The binder covered a helical face of an ESAT-6-like protein from Chloroflexota, a surface of acidic and amide side chains broken by a few basic and hydrophobic ones.

Target sequence: MTDEIRMDYGLMEDMSKTFQMSVEQLQDTLSAMQNVANELEDGALLGRGGDAFTEAIRNKLSPAISRLIEKFQELAEDVNKAMEDMRSADTSTERMY

The starting antibody Fv: VH: EVQLQQSGAELVKPGASVKLSCTASGFSITFYYMHWVKQRPEQGLEWIGRIYPFKGDIKYDPKFQGKATITADTSSNSAYLQLSSLTSEDTAVYYCSRTPLYSAPNYWGQGTLVTVSA VL: DIQMTQSPSSLSASLGGKVTITCKASQDVSIYLAWYQHKPGKGPRLLIHYIDILQPGIPSRFSGSGSGRDYSFSISNLEPEDIATYYCLQSYSGFTFGGGTKLEIK

A model of the two together, with the target as the first chain:
Amino acid sequence: MTDEIRMDYGLMEDMSKTFQMSVEQLQDTLSAMQNVANELEDGALLGRGGDAFTEAIRNKLSPAISRLIEKFQELAEDVNKAMEDMRSADTSTERMY
Amino acid sequence: EVQLQQSGAELVKPGASVKLSCTASGFSITFYYMHWVKQRPEQGLEWIGRIYPFKGDIKYDPKFQGKATITADTSSNSAYLQLSSLTSEDTAVYYCSRTPLYSAPNYWGQGTLVTVSA
Amino acid sequence: DIQMTQSPSSLSASLGGKVTITCKASQDVSIYLAWYQHKPGKGPRLLIHYIDILQPGIPSRFSGSGSGRDYSFSISNLEPEDIATYYCLQSYSGFTFGGGTKLEIK
Repeated sequence: MTDEIRMDYGLMEDMSKTFQMSVEQLQDTLSAMQNVANELEDGALLGRGGDAFTEAIRNKLSPAISRLIEKFQELAEDVNKAMEDMRSADTSTERMY
Repeated sequence: EVQLQQSGAELVKPGASVKLSCTASGFSITFYYMHWVKQRPEQGLEWIGRIYPFKGDIKYDPKFQGKATITADTSSNSAYLQLSSLTSEDTAVYYCSRTPLYSAPNYWGQGTLVTVSA
Repeated sequence: DIQMTQSPSSLSASLGGKVTITCKASQDVSIYLAWYQHKPGKGPRLLIHYIDILQPGIPSRFSGSGSGRDYSFSISNLEPEDIATYYCLQSYSGFTFGGGTKLEIK
């Protein structure tokens, strides 16, 4: 009857928090990687090897992590929307029946 | 070790403009939202807006559209708030803060007092 | 715009006691609810984010709860250092602070 609507709100809330905390950790990783790239460009590792490494950080790895952040944020938003819809539907269903 | 250092107090005349700065140390502002918040004397906290320096994405509370201009300079690791056409309503302490994306501000500057007086 | 209604606007309580502050949002803000402590001359201090997650270094006598639109914040075993103004913040869409609660200890 309405059993498919009875999801565990506590579990969904925990999922959303987990995705958000994962986003925060990935952002800290991006910031740390930018600091490393800045230090290498400031002379910590000069030459062709250092240039290739900083290019890989800035042009390959950082964009890839940024895309992963966006995906986790989308997942968190999907869970949040599902919780919001379930709260609204539960209220409406009780009043209609 | 994460710190946000704000510029010093400002005494300005009505109709003028002022630009406040917020310089970060211990992290790069590039991948964080940098926010500005206003607190008038004996009043609560009021969000002005934020910038995401990586994309240049800026959002303002509608009440501050046309009043506030938020910018960032990643080379100096600094965010800025410019207030235009100052009036007595703009007399307040202004805070900058750092937020992980889609989260609450977890570090704040010390505040900058702006006093608008004839 | 999301409105945040914070209650009460002021509180007076005894040392060692417990207080509870509430915030009601005008719409569902999901997990995006935080609590701040603010003392004169300093920037606000984040105590709790995501409804009930304590920031590192925040004593466990601070707690949060709630869901959807209705949120609560409690301080138990009150200490003199807890004299401050407390704010909720929704960060679901833009930022909206609650009106604040001034806590005094008698």

Every structure and binding effect here came from a model's predictions, not from measurement. Residues are numbered sequentially along each chain, not by an antibody scheme, and those without a heavy-chain or light-chain label belong to the target. Each step was compared with the template, the best design up to then.

The first step combined heavy-chain p.Tyr102Ile with light-chain p.Tyr32Trp and p.Asp52Thr. The old residues had, respectively, rested against Gln73, hydrogen-bonded to Gln20 and Asn80, and formed a salt bridge with Lys17. In this model, the mutations appeared to leave the binder worse at binding. No reliable pose emerged, so the cause remained unclear.

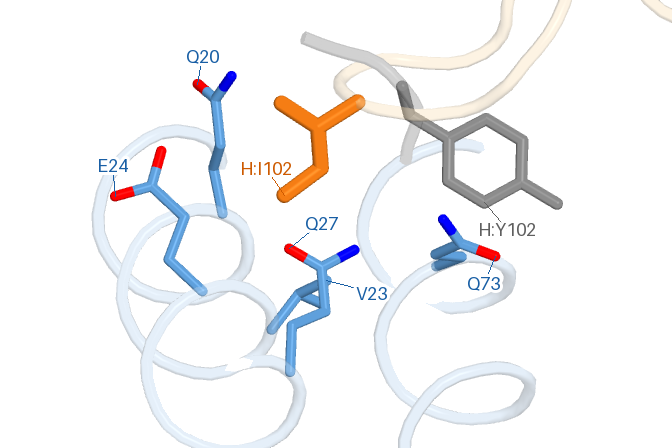
Heavy-chain p.Tyr102Ile near Gln27 and Gln73, with the old side chain gray, the new one orange and target residues blue. Throughout, dashed lines are the polar contacts of just the one model drawn; a bond that most other predictions lack is treated as absent in the text.

Heavy-chain p.Ser28Gln and p.Pro100His replaced a serine whose backbone bonded to Ser31 and a proline lying against Glu24. The pair was expected to improve binding and became the template. The glutamine kept the backbone bond and reached Gln34 and Asn38, while the histidine added contact with Gln27 and a hydrogen bond to Asp28. Longer polar side chains probably bridged gaps, though either could have driven the gain.

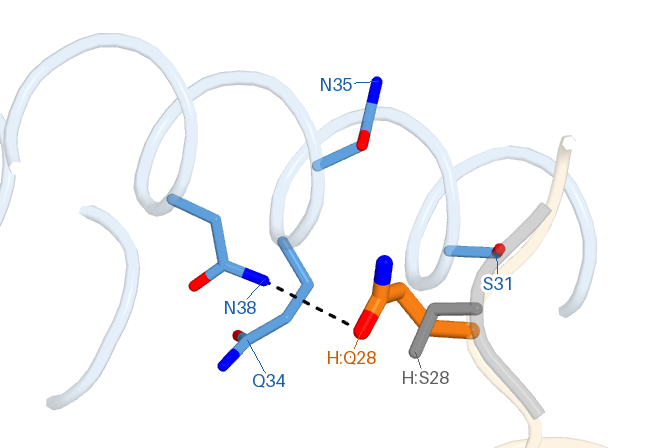
Heavy-chain p.Ser28Gln with Ser31, Gln34, Asn35 and Asn38.

Heavy-chain p.Leu101Ser changed a residue nestled against Gln27, and light-chain p.Asp28Lys one that paired with Arg87 but sat near the like-charged Glu84. The computed result was weaker binding. The serine bonded to Gln73 and the lysine paired with Glu84, apparently too little return for the lost leucine packing and Arg87 bridge.

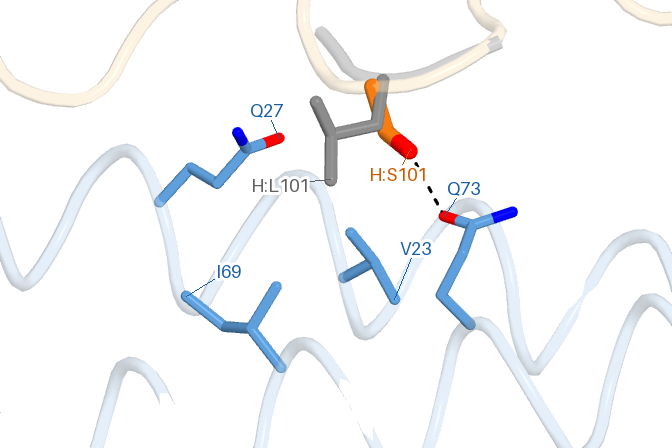
Heavy-chain p.Leu101Ser among Val23, Gln27, Ile69 and Gln73.

Light-chain p.Tyr50Asn removed a ring that spanned Lys17, Gln20, Met21 and Glu24 and hydrogen-bonded to the last. After this mutation, predicted affinity was lower. Asparagine retained only Lys17, suggesting that the site needed tyrosine's breadth and reach.

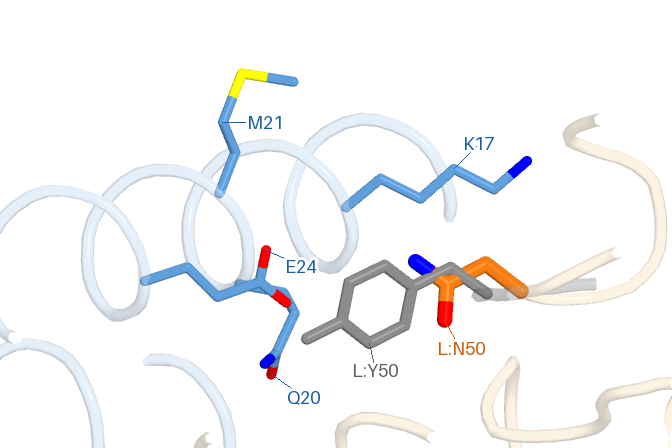
Light-chain p.Tyr50Asn facing Lys17, Gln20, Met21 and Glu24.

Light-chain p.Ser30Asp, p.Ile31Trp and p.Tyr32Phe came together. The serine had bonded to Asn80, the isoleucine had touched Glu13, Ser16, Lys17 and Gln20, and the tyrosine had bonded to Gln20 and Asn80. The modelled binder appeared far worse at binding and had no dependable pose. Added charge near Glu84, extra bulk or the missing tyrosine hydroxyl could each have contributed.

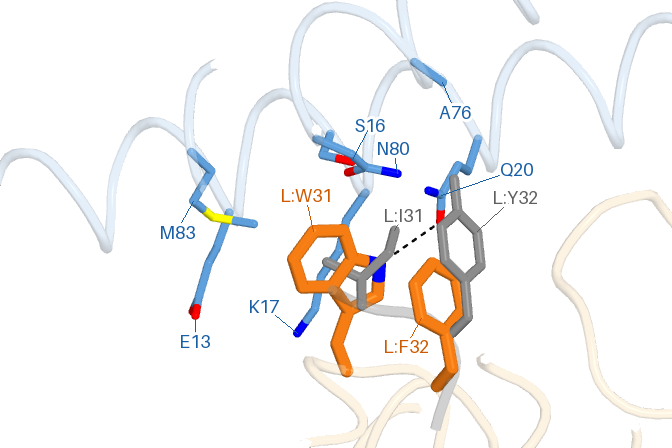
Light-chain p.Ile31Trp and p.Tyr32Phe near Ser16, Lys17, Gln20 and Asn80.

Heavy-chain p.Tyr32Glu replaced a ring that leaned on Ser31 and bonded to Asp28, while light-chain p.Asp28Ser removed the partner of Arg87. These were expected to weaken binding greatly. The model could not place the binder with confidence; a glutamate facing the target's Asp28 was one plausible liability.

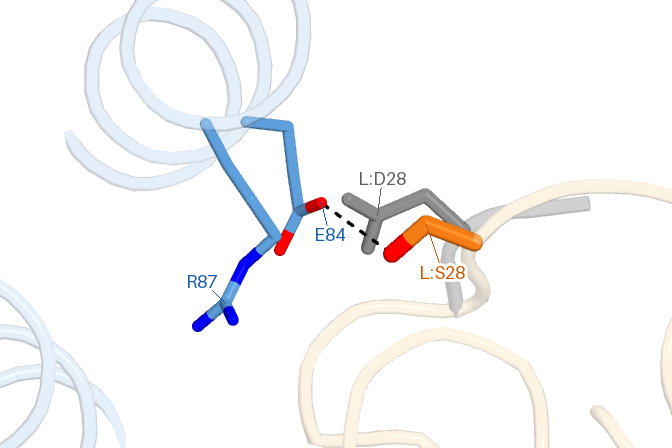
Light-chain p.Asp28Ser beside Glu84 and Arg87.

Heavy-chain p.Tyr32Thr and p.His100Arg changed neighbors that both hydrogen-bonded to Asp28. The computation gave much weaker binding, again without a trustworthy pose. Arginine's charge might suit this acidic patch, but it evidently could not make up for the replaced rings.

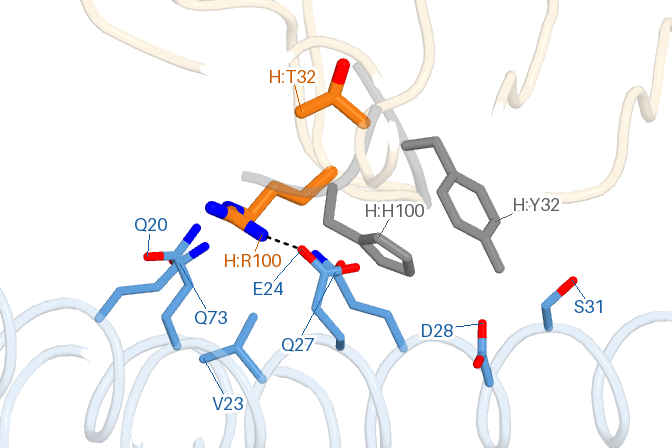
Heavy-chain p.His100Arg and p.Tyr32Thr around Glu24, Gln27, Asp28 and Ser31.

Light-chain p.Ile31Phe enlarged the residue lying along Glu13, Ser16, Lys17 and Gln20. Predicted affinity fell. The ring lost touch with Gln20, as did the hydrogen bond from light-chain Tyr32, so the bulk may have displaced the loop.

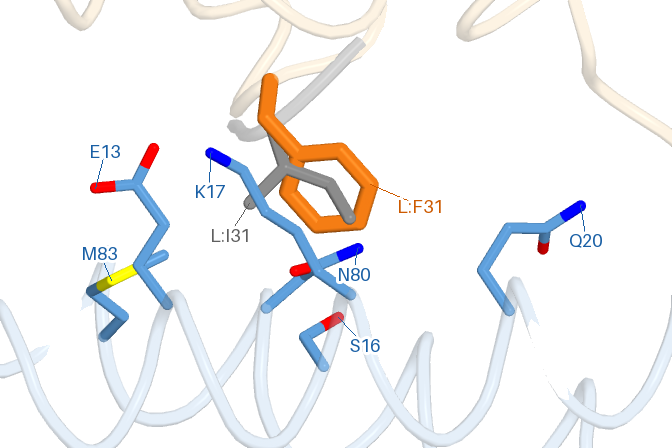
Light-chain p.Ile31Phe with Glu13, Ser16, Lys17 and Gln20.

Light-chain p.His49Asp altered a framework residue that grazed Glu24, and light-chain p.Tyr50Pro the broad ring beside it. In the model, they appeared to leave the binder worse at binding. The aspartate only brushed Gln20, and the proline met Lys17 and Gln20 but missed Met21 and Glu24. As with asparagine, lost coverage was a likely cost.

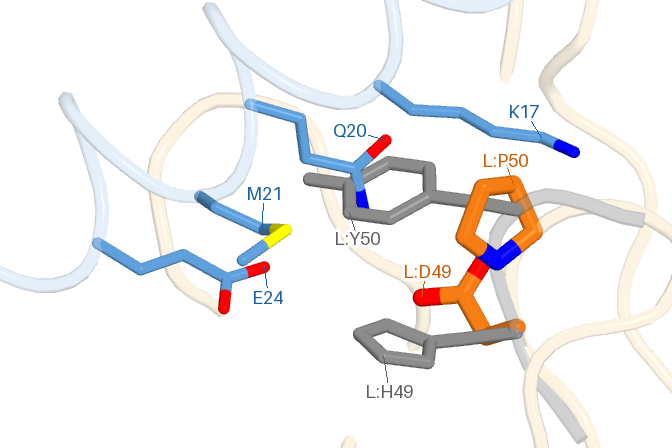
Light-chain p.Tyr50Pro and p.His49Asp opposite Lys17, Gln20, Met21 and Glu24.

Heavy-chain p.Gln28Tyr and p.Tyr32Asn joined light-chain p.Tyr50Gln, replacing hydrogen-bond partners of Asn38, Asp28 and Glu24, respectively. The combination was expected to weaken binding sharply. With no credible pose, the loss could not be traced to any one mutation.

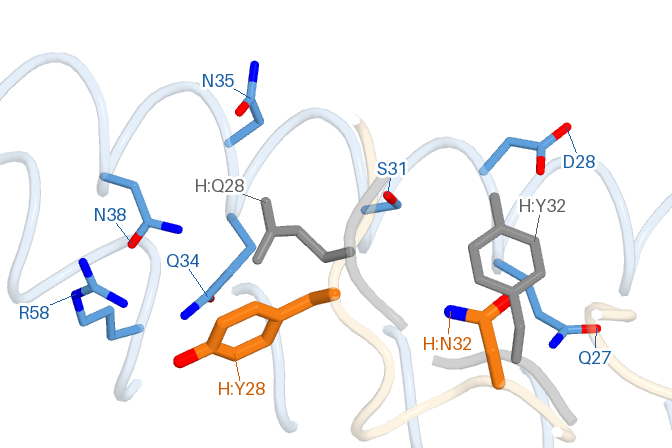
Heavy-chain p.Gln28Tyr and p.Tyr32Asn, laid onto the template's pose, near Asp28, Ser31, Gln34 and Asn38.

Heavy-chain p.Tyr102Phe accompanied light-chain p.Ser30Asn and p.Tyr92Lys. The old residues had touched Gln73, bonded to Asn80 and bonded to Glu84, respectively. Binding was computed to be tighter, making this the template. Phenylalanine stayed against Gln73, asparagine bonded to Glu84 and the Asn80 backbone, and lysine formed a salt bridge with Glu84. Better complementarity to that acid probably helped, although no mutation was tested alone.

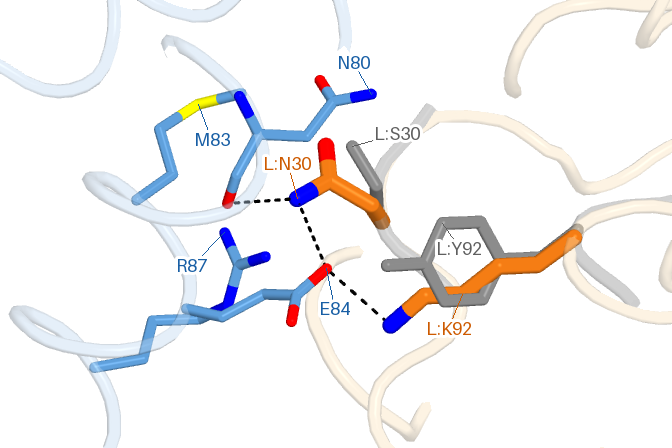
Light-chain p.Ser30Asn and p.Tyr92Lys with Asn80, Met83, Glu84 and Arg87.

Heavy-chain p.Thr99Ser trimmed a methyl group from a residue that scarcely reached Gln27. Predicted affinity rose, and the mutation joined the template. The serine made no lasting target contact, but heavy-chain Tyr32 now met Gln27 and the backbone of heavy-chain Leu101 bonded to Gln20. The benefit was presumably indirect, perhaps a resettling of the loop.

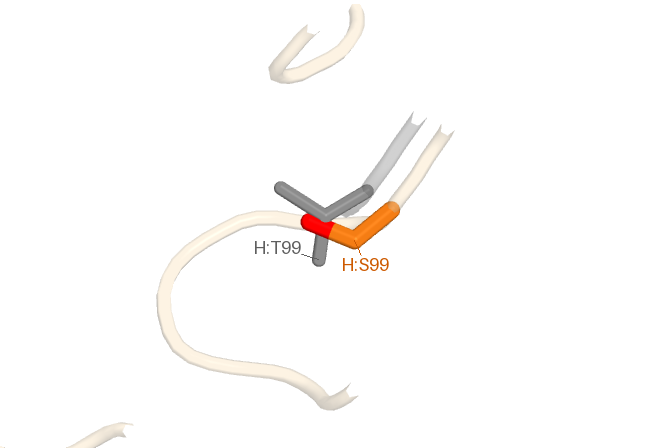
Heavy-chain p.Thr99Ser, with no target residue close enough to be drawn.

Heavy-chain p.Tyr32Thr, now alone, removed the ring touching Gln27 and Ser31 and bonding to Asp28. The modelled binder appeared worse at binding. Threonine held no steady contact, and nearby packing on Ser31 and Ser66 disappeared, implying that the tyrosine also supported its neighbors.

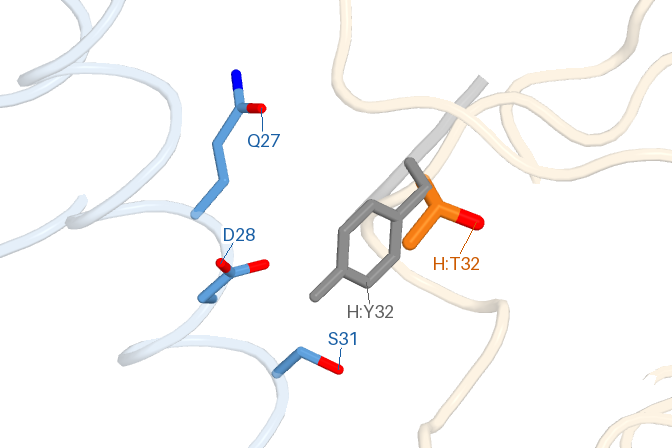
Heavy-chain p.Tyr32Thr facing Gln27, Asp28 and Ser31.

Heavy-chain p.His100Pro and light-chain p.Asn30Ser restored starting residues. The histidine had bonded to Asp28 and the Glu24 backbone, the asparagine to Glu84 and the Asn80 backbone. The reversions were expected to weaken binding. Proline kept only Glu24 and serine only Asn80, so the missing bonds to Asp28 and Glu84 likely mattered.

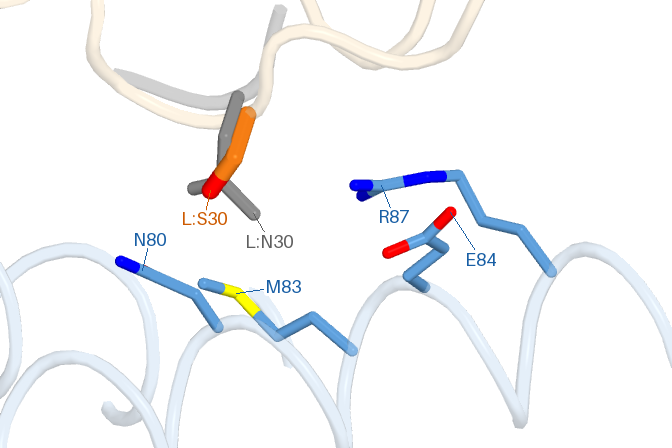
Light-chain p.Asn30Ser near Asn80 and Glu84.

Heavy-chain p.Tyr32Asn came with light-chain p.Asn30Asp and p.Tyr32Asn. The old residues had bonded, in turn, to Asp28, to Asn80 and Glu84, and to Gln20 and Asn80. Computed binding was weaker. Both new asparagines seemed too short, merely skimming the target, and the aspartate put negative charge beside Glu84.

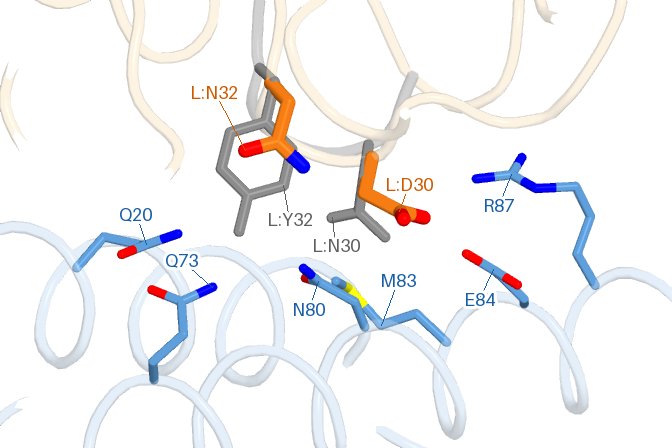
Light-chain p.Asn30Asp and p.Tyr32Asn with Gln20, Asn80 and Glu84.

Heavy-chain p.Phe31Val shrank a residue covering Leu30, Ser31 and Gln34, while light-chain p.Tyr32Asp and p.Lys92Tyr replaced the link between Gln20 and Asn80 and the bridge to Glu84. Afterward, predicted affinity was far lower. Valine missed Gln34, aspartate hardly reached the target, and tyrosine lay against Asn80 with no salt bridge. Losses on both chains probably added up.

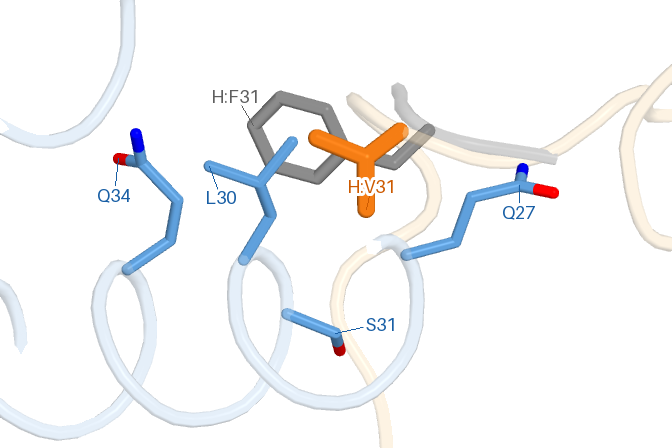
Heavy-chain p.Phe31Val with Gln27, Leu30, Ser31 and Gln34.

Heavy-chain p.Phe31Asn and p.Phe54Asp replaced rings resting on Leu30, Ser31 and Gln34 and on Ser66, while light-chain p.Asp28Leu changed the partner of Arg87. In this model, the binder appeared worse at binding. The asparagine's packing shrank to Leu30, the aspartate found no steady partner, and the leucine touched Glu84 and Arg87 without charge pairing. Relieving repulsion from Glu84 apparently did not offset these losses.

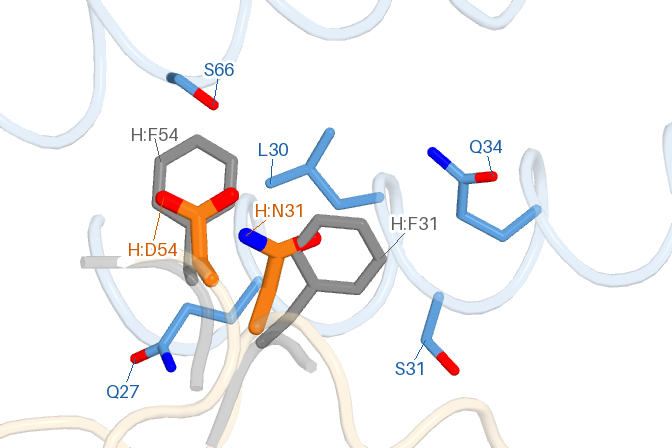
Heavy-chain p.Phe31Asn and p.Phe54Asp near Leu30, Ser31, Gln34 and Ser66.

The best design was therefore the template set by heavy-chain p.Thr99Ser. It also carried heavy-chain p.Ser28Gln, p.Pro100His and p.Tyr102Phe and light-chain p.Ser30Asn and p.Tyr92Lys. It was predicted to bind far better than the start, with a confidently modelled interface.

Its sequence: VH: EVQLQQSGAELVKPGASVKLSCTASGFQITFYYMHWVKQRPEQGLEWIGRIYPFKGDIKYDPKFQGKATITADTSSNSAYLQLSSLTSEDTAVYYCSRSHLFSAPNYWGQGTLVTVSA VL: DIQMTQSPSSLSASLGGKVTITCKASQDVNIYLAWYQHKPGKGPRLLIHYIDILQPGIPSRFSGSGSGRDYSFSISNLEPEDIATYYCLQSKSGFTFGGGTKLEIK

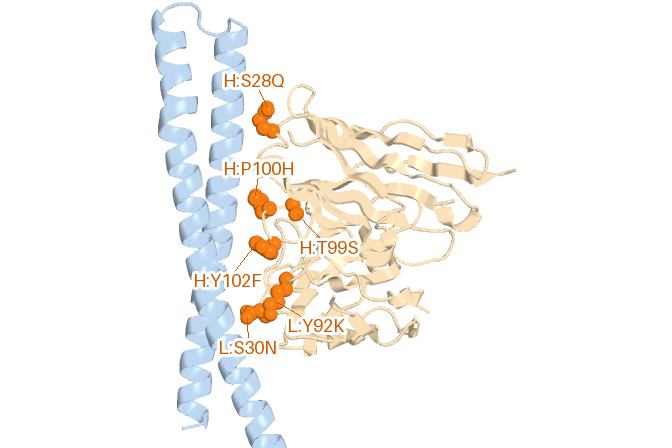
The final complex, with the target pale blue, the binder pale orange and side chains differing from the start as orange spheres.

For this target, the predictions favored tyrosines that both packed and hydrogen-bonded: heavy-chain Tyr32 at Asp28, light-chain Tyr50 across Lys17 to Glu24 and, on evidence from combined mutations, light-chain Tyr32 between Gln20 and Asn80. Light-chain position 31 suited isoleucine over an aromatic ring, and heavy-chain position 99 suited serine over threonine.

Less certainly, they favored polar reach from heavy-chain Gln28 toward Gln34 and Asn35, from heavy-chain His100 to Asp28, and from light-chain Asn30 and Lys92 to Glu84. The best design also used hydrophobic packing from heavy-chain Phe31, Phe54, Leu101 and Phe102, and kept salt bridges from heavy-chain Lys55 to Glu70, light-chain Asp52 to Lys17 and light-chain Asp28 to Arg87. The predictions argued against shortening the key tyrosines, giving up established salt bridges, or adding acids opposite the target's Asp28 and Glu84.